Engineer: The target is PhnG, a protein of the bacterial phosphonate C-P lyase system, with this sequence: MTNTSEAPDRAQWLRLWSALPAAAVKALAADLAGQHRVEDLALPQSGLGLLPLTDSALGDTYFIGEIPLAQAHVRVTTTQGQSIEGAAILVDDRAGVARSMAILDAVLAARMPGCEAALRLLTQGATAVAEQGRQRRALLAATRVDFALLGTNEEDDDE

The starting design is an 86-residue minibinder: GGYLRYKFRFKSPKGKTLVIPITVDVDIGFLSEEEIKKLAKKVAKEFKDEEDIEPYVDPDEGVDLEDALWQLSYLYALVMDELRNN

A model of the two together, with the target as the first chain:
Amino acid sequence: MTNTSEAPDRAQWLRLWSALPAAAVKALAADLAGQHRVEDLALPQSGLGLLPLTDSALGDTYFIGEIPLAQAHVRVTTTQGQSIEGAAILVDDRAGVARSMAILDAVLAARMPGCEAALRLLTQGATAVAEQGRQRRALLAATRVDFALLGTNEEDDDE
Amino acid sequence: GGYLRYKFRFKSPKGKTLVIPITVDVDIGFLSEEEIKKLAKKVAKEFKDEEDIEPYVDPDEGVDLEDALWQLSYLYALVMDELRNN
């Protein structure tokens, strides 16, 4: 089954759903898991990952910090026996969110019954991403002005 | 102007590793759906006899790790679906 021309590319789905409250994503995933068979192909997991960075000049690898990672990988099967796999690997510390997004990913990719709600959440996510972008740009602009003024004035205070 | 560079890595339980360098236009910030589908077939072919592989991002300068992980999630789902059908 092919994606409609109205849906964003699948590569963007997790980004768009991640802009929504986790409760909305979890609620829909729970409803879809009631309609379809969901198998965990890997246990949903969360933890702290070490983020490596390789110095390109010297080739040395060093770790720049710990970040929360959550991942899930599911197979979703309709009552008619159609199945597809969904996956989510997120910068998040909540394994249940990753599992929820993996379910949404599979259901929408296969256009399974109930997928229209996942598509509506994509539209809401696109709006949220656009609003967050406007707010972030306004904050950064104000911050840059403050840093410039602060850096000029703060040199006198730093003894 | 410019490019983001990073790597996707896949490992099998037997220790087989495939490293895929990724280059994307900084103004776009992600691989196209067609590029991801092509990569999925390449990875699946490389791991044809494997039932399980583990995906990783090797971050590099300038990469948005969250964006890379979102793309890796889709790639991984496609690879595993392809492996299942073999």

How does it sit on the target?

Analyst: Every structure and binding effect here is a prediction, and nothing has been measured. The binder lays its second helix across a target sheet and the helix beside it. Binder residues Leu69, Leu72 and Ser73 gather around the target's Ile89 on the sheet, while Trp70 and Tyr74 face the target helix. Outside the binder's second helix, Phe30, Glu33, Pro55 and Pro59 add contacts.

Engineer: What does Glu66→Phe do, in the binder's second helix?

Analyst: It ranks lower than the starting design, which stays the current lead. Glu66 rests against the target's Val91, so a hydrophobic replacement might seem suitable, but the variant has no reliable placement. A rigid ring may be too bulky there.

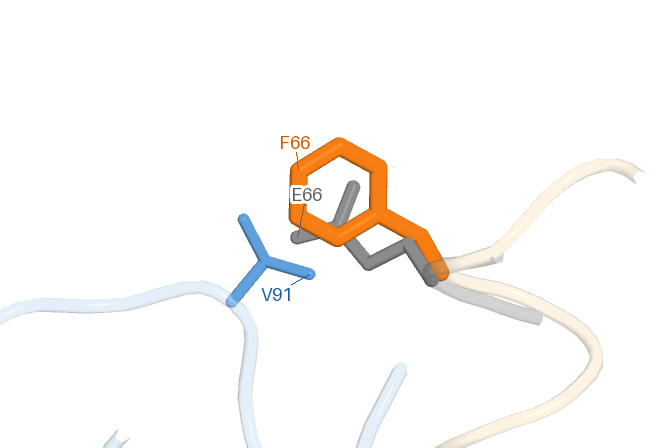
Glu66→Phe is overlaid on the earlier pose, with the old side chain gray, the new one orange and the target's Val91 blue. Here and below, any dashes link polar atoms that lie close in one sampled model; the text goes by what most predictions agree on, which may be fewer bonds.

Engineer: And Tyr74→Leu, farther along that helix?

Analyst: This variant is far superior by the score and becomes the current lead. Leucine lies against the target's Arg10 and Ala11, as tyrosine does. Elsewhere, the binder's Glu33 gains a backbone hydrogen bond to target Asp9 and contact with Arg10, and the binder's Trp70 reaches target Ser18. The smaller side chain probably lets the binder settle better against the target helix.

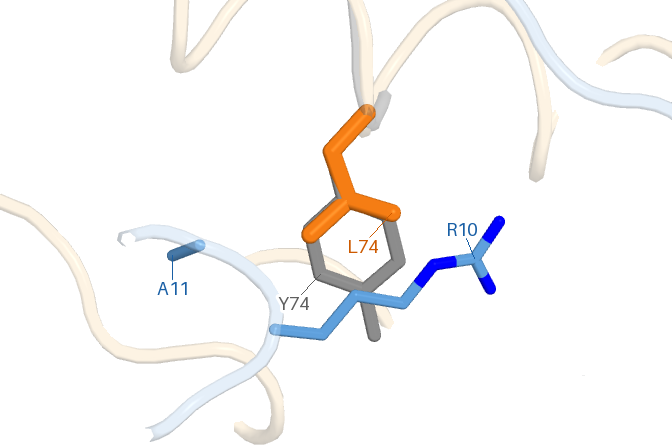
Tyr74→Leu is shown beside the target's Arg10 and Ala11.

Engineer: What about Glu82→Phe, near the binder's C-terminus?

Analyst: The ranking is essentially unchanged, so Glu82 stays. Neither side chain keeps in contact with the target, which likely explains why such different chemistry matters so little.

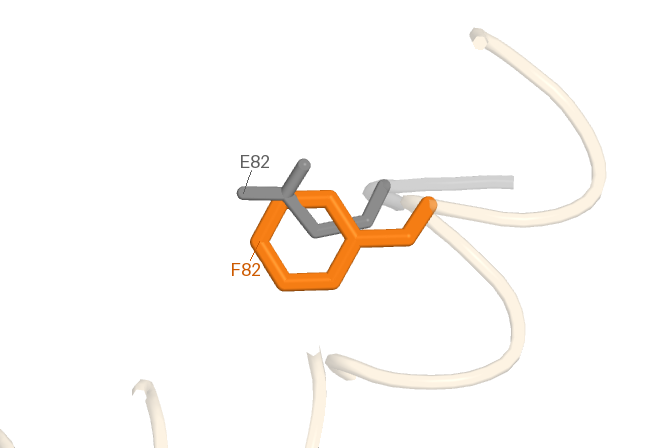
Glu82→Phe is shown with no target residue near enough to draw.

Engineer: How does Phe30→Ser fare, in a binder loop?

Analyst: It ranks far lower than the current lead. The ring lies against the target's Gln12, whereas serine finds no lasting partner. The binder's Pro55 gains contact with target Ile89, but that apparently cannot replace the ring's broad packing surface.

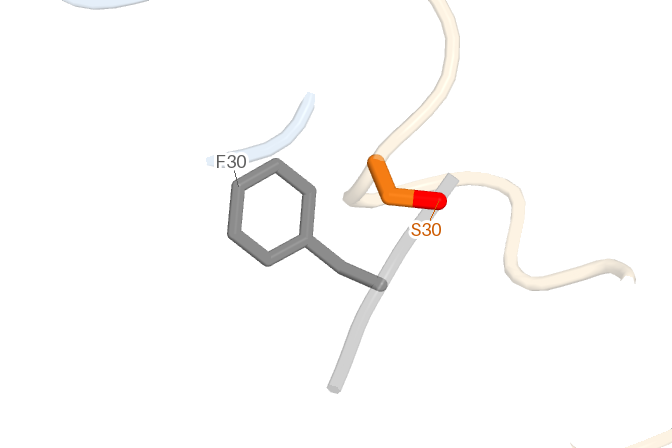
Phe30→Ser is shown with the old binder overlaid on the new pose and no target residue close enough to draw.

Engineer: Back in the second helix, what about Trp70→Glu?

Analyst: That is computed to be strongly unfavorable. Tryptophan covers the target's Leu14, Arg15 and Ser18, and with glutamate no dependable pose emerges. Although Arg15 offers an opposite charge, burying a carboxylate beside Leu14 may cost too much.

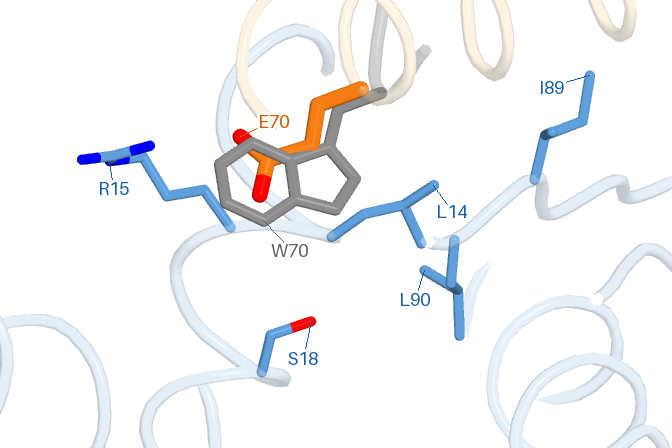
Trp70→Glu appears among the target's Leu14, Arg15, Ser18, Ile89 and Leu90.

Engineer: And Trp70→Asn?

Analyst: By the score it is far inferior to the current lead. Asparagine keeps the contact with target Leu14 but loses Arg15 and Ser18. It seems to surrender the ring's packing without gaining a hydrogen bond in return.

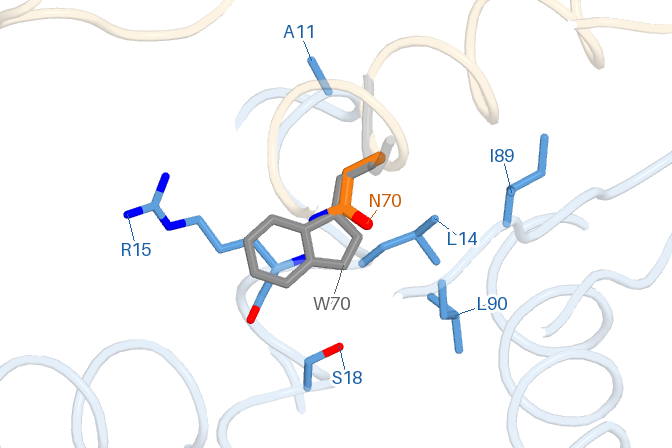
Trp70→Asn is drawn with target residues including Ala11, Leu14, Arg15 and Ser18.

Engineer: What happens with Arg84→Gln, at the end of that helix?

Analyst: The variant ranks lower. Arginine forms a salt bridge with the target's Glu85 while sitting near the like charge of target Arg75. Glutamine exchanges both for a hydrogen bond to Arg75, and those contacts alone do not explain the drop.

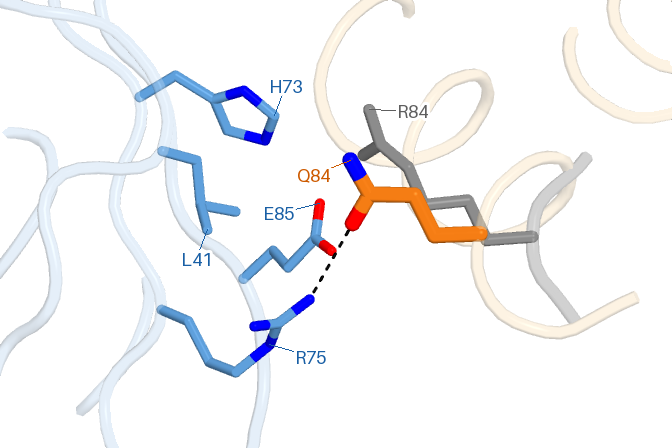
Arg84→Gln is shown with the target's Leu41, His73, Arg75 and Glu85.

Engineer: How about Glu33→Val, in the binder's first helix?

Analyst: It is computed to be highly unfavorable. Valine keeps the backbone hydrogen bond to target Asp9, packs against that residue and removes a like-charge pairing with it. However, the contact with target Arg10 disappears. Glutamate's reach and negative charge near that arginine may outweigh any repulsion from Asp9.

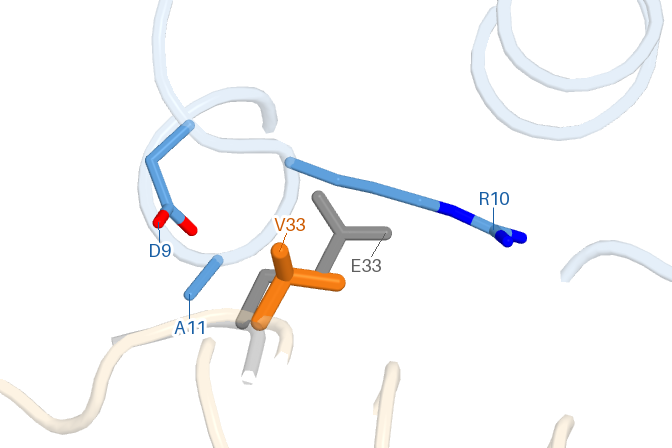
Glu33→Val appears beside the target's Asp9, Arg10 and Ala11.

Engineer: What does Arg84→Pro do?

Analyst: It comes out about level with the current lead and is not kept. Proline has no persistent target contact, so both the bridge to target Glu85 and the repulsion from Arg75 go, while the binder's Pro55 picks up target Ile89. The bridge looks dispensable, and a helix may tolerate proline this near its end.

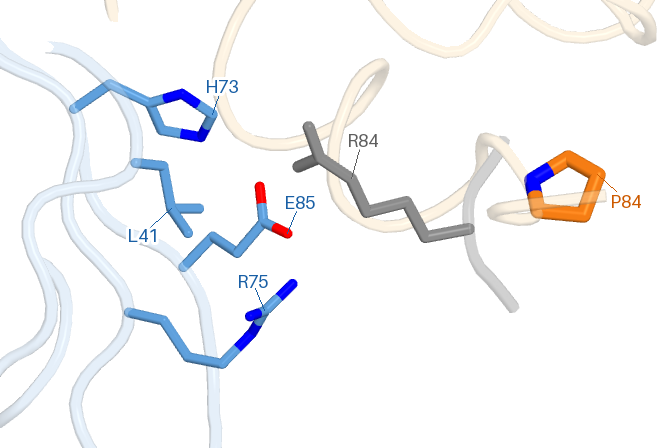
Arg84→Pro is drawn with the target's Leu41, His73, Arg75 and Glu85.

Engineer: And the charge reversal Glu33→Lys?

Analyst: That ranks far lower, and the binder cannot be placed with confidence. Lysine might be expected to suit the target's Asp9, but glutamate also lies against target Arg10. As with valine, the result suggests that suiting Arg10 matters more.

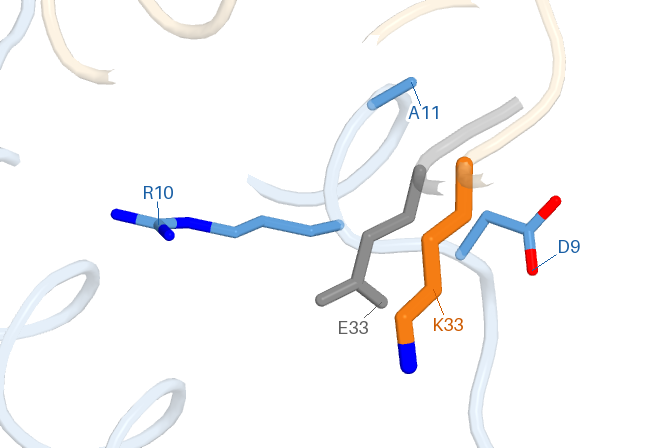
Glu33→Lys is shown near the target's Asp9, Arg10 and Ala11.

Engineer: What about Ala77→Pro, within the second helix?

Analyst: It is far inferior by the score. Alanine only grazes the target's Glu85 and Ala87, and the proline variant has no trustworthy pose. Proline lacks the backbone NH needed inside a helix, so it probably distorts the binder's main contact surface.

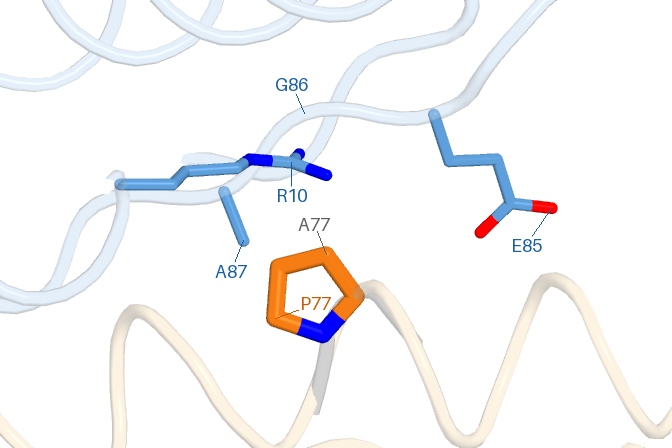
Ala77→Pro is overlaid on the earlier pose beside the target's Arg10, Glu85, Gly86 and Ala87.

Engineer: How does Glu66→Trp compare?

Analyst: It ranks much lower than the current lead. Glutamate's contact with target Val91 gives way to an uncertain placement of the binder. Together with phenylalanine, this suggests that the site disfavors large rings, values the negative charge, or both.

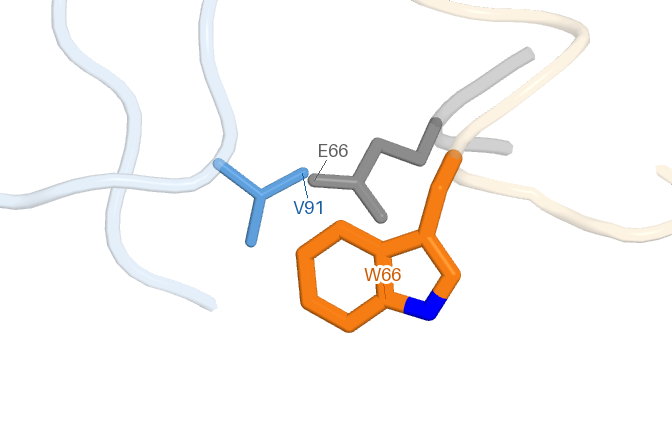
Glu66→Trp is drawn next to the target's Val91.

Engineer: What comes of Ser73→Ala, midway along the second helix?

Analyst: The change is computed to be very unfavorable. Serine sits against the target's Ala88 and hydrogen-bonds to the backbone of Ile89. Alanine lacks only the hydroxyl, yet yields no reliable pose, so that bond plausibly holds the helix in register on the target strand.

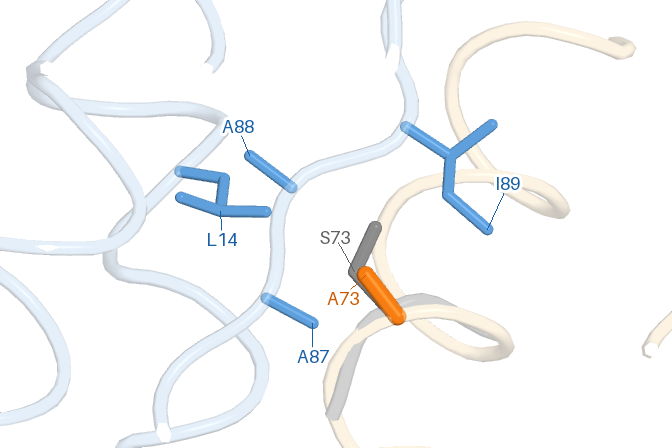
Ser73→Ala is overlaid on the earlier pose with the target's Leu14, Ala87, Ala88 and Ile89.

Engineer: And next door, Leu72→Ile?

Analyst: This variant is inferior by the score. Leucine packs against the target's Ile89, which isoleucine merely brushes. The two are the same size, so branching nearer the backbone probably gives a poorer fit.

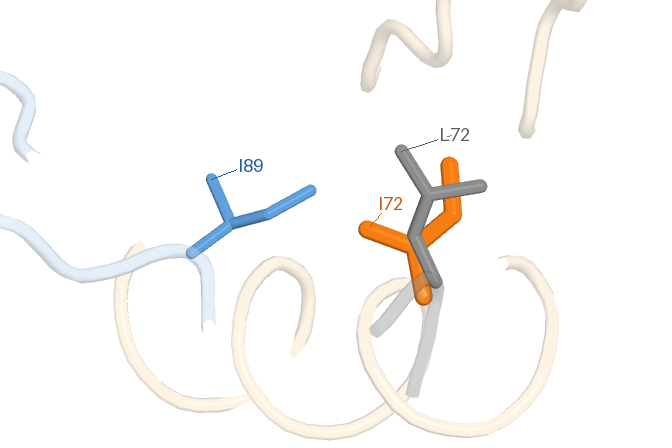
Leu72→Ile appears beside the target's Ile89.

Engineer: What about Ser73→Val?

Analyst: It ranks far lower, with no convincing placement. Valine cannot make serine's hydrogen bond to the backbone of target Ile89, and it adds bulk near Ala88. The missing hydroxyl, shared with alanine, is the likeliest cause.

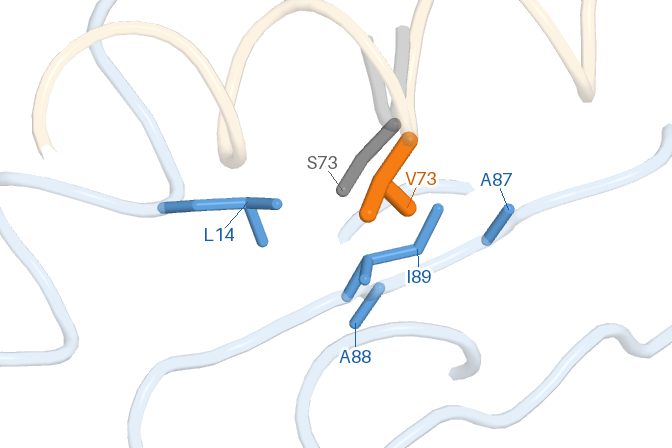
Ser73→Val is overlaid on the earlier pose near the target's Leu14, Ala87, Ala88 and Ile89.

Engineer: How does Trp70→Ser fare?

Analyst: It ranks higher and joins Leu74 in the current lead. Serine gives up the ring's contacts with target Leu14, Arg15 and Ser18, and hydrogen-bonds to the backbone of target Ala11. The binder's Glu66 now forms a salt bridge with Arg15 and its Asp67 packs against that arginine, though its Leu65 loses target Ile67.

Removing the ring cannot be the whole explanation, since glutamate and asparagine do that too. Serine seems short enough to fit against the target backbone and bond to it, leaving Arg15 available to the binder's acidic residues.

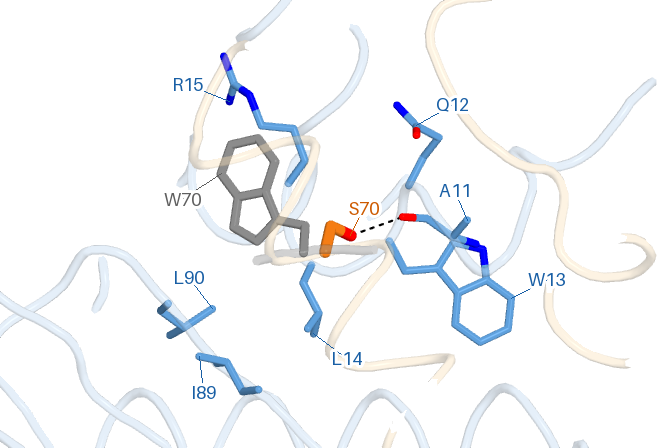
Trp70→Ser is shown with target residues including Ala11, Leu14 and Arg15.

Engineer: What does Ala77→Val do?

Analyst: It is computed to be favorable and is carried into the current lead. Where alanine hardly reaches the target, valine packs against its Glu85, Gly86 and Ala87, probably filling the space over the glycine. The binder's Tyr76 also gains a hydrogen bond to target His73 and contact with Ala87, and the binder's Leu65 regains target Ile67.

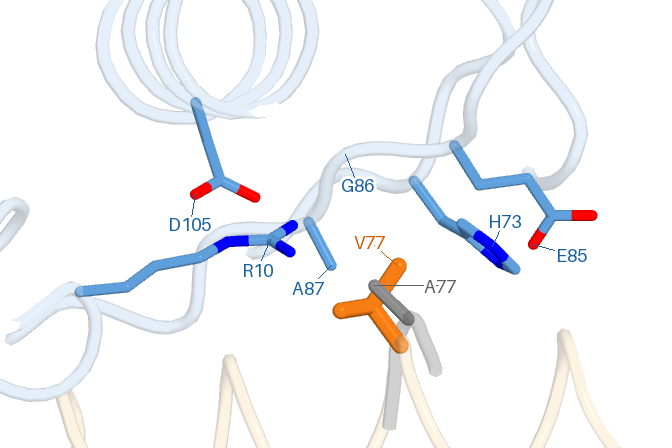
Ala77→Val is drawn with target residues including His73, Glu85, Gly86 and Ala87.

Engineer: And Arg84→Asp?

Analyst: It ranks about the same, so Arg84 stays. Aspartate forms a salt bridge with the target's Arg75 but sits near the like charge of Glu85, mirroring arginine's situation. Either charge meets both attraction and repulsion, which may explain the tie.

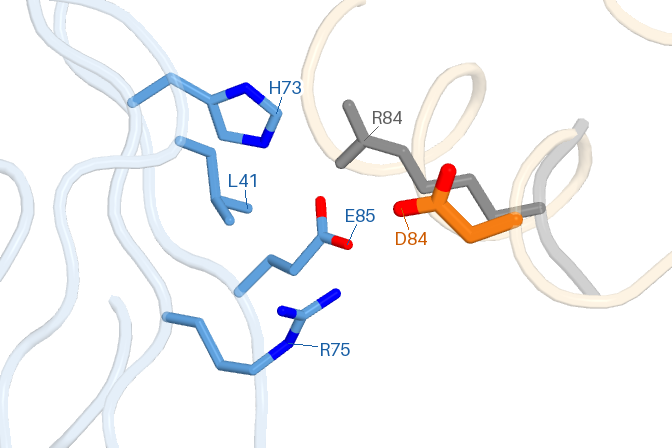
Arg84→Asp appears with the target's Leu41, His73, Arg75 and Glu85.

Engineer: Which design is best overall?

Analyst: The one carrying Tyr74→Leu, Trp70→Ser and Ala77→Val. It ranks far higher than the start, and its interface is predicted with confidence. Its sequence is: GGYLRYKFRFKSPKGKTLVIPITVDVDIGFLSEEEIKKLAKKVAKEFKDEEDIEPYVDPDEGVDLEDALSQLSLLYVLVMDELRNN

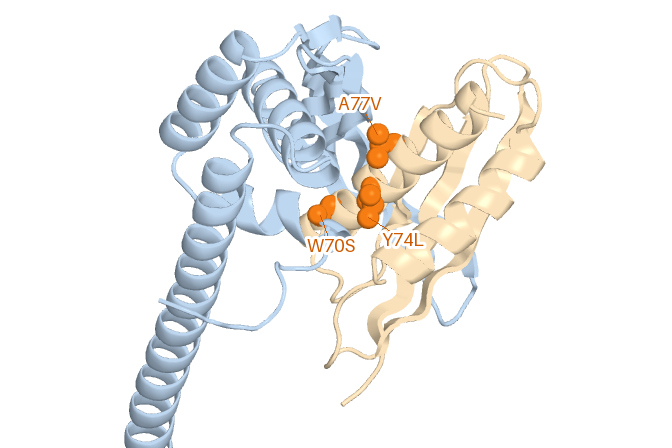
The final complex shows the target in pale blue, the binder in pale orange and the side chains that differ from the start as orange spheres.

Engineer: So what does this target want from a binder?

Analyst: The predictions favor a helix with small hydroxyl side chains that bond to the target's backbone. In the final design, Ser73 bonds to target Ile89, and Ser70 to target Ala11 and Leu14. Around them, modest hydrophobic side chains are preferred: Leu72 against target Ile89, Leu74 against Arg10 and Ala11, and Val77 over Gly86.

Toward the edges, the predictions favor keeping the binder's Phe30 ring on target Gln12 and its acidic Glu33 by target Arg10. The binder's Asp64, Glu66 and Asp67 all end up in salt bridges with target Arg15, though only Glu66 is probed by changes. Binder positions 82 and 84 offer no predicted gain from the replacements tried, and glutamine at 84 ranks lower.

The changes to avoid in the binder, by these predictions, are large rings at 66, glutamate or asparagine at 70, isoleucine at 72, proline inside the contact helix, and any loss of the ring at 30, the acid at 33 or the hydroxyl at 73.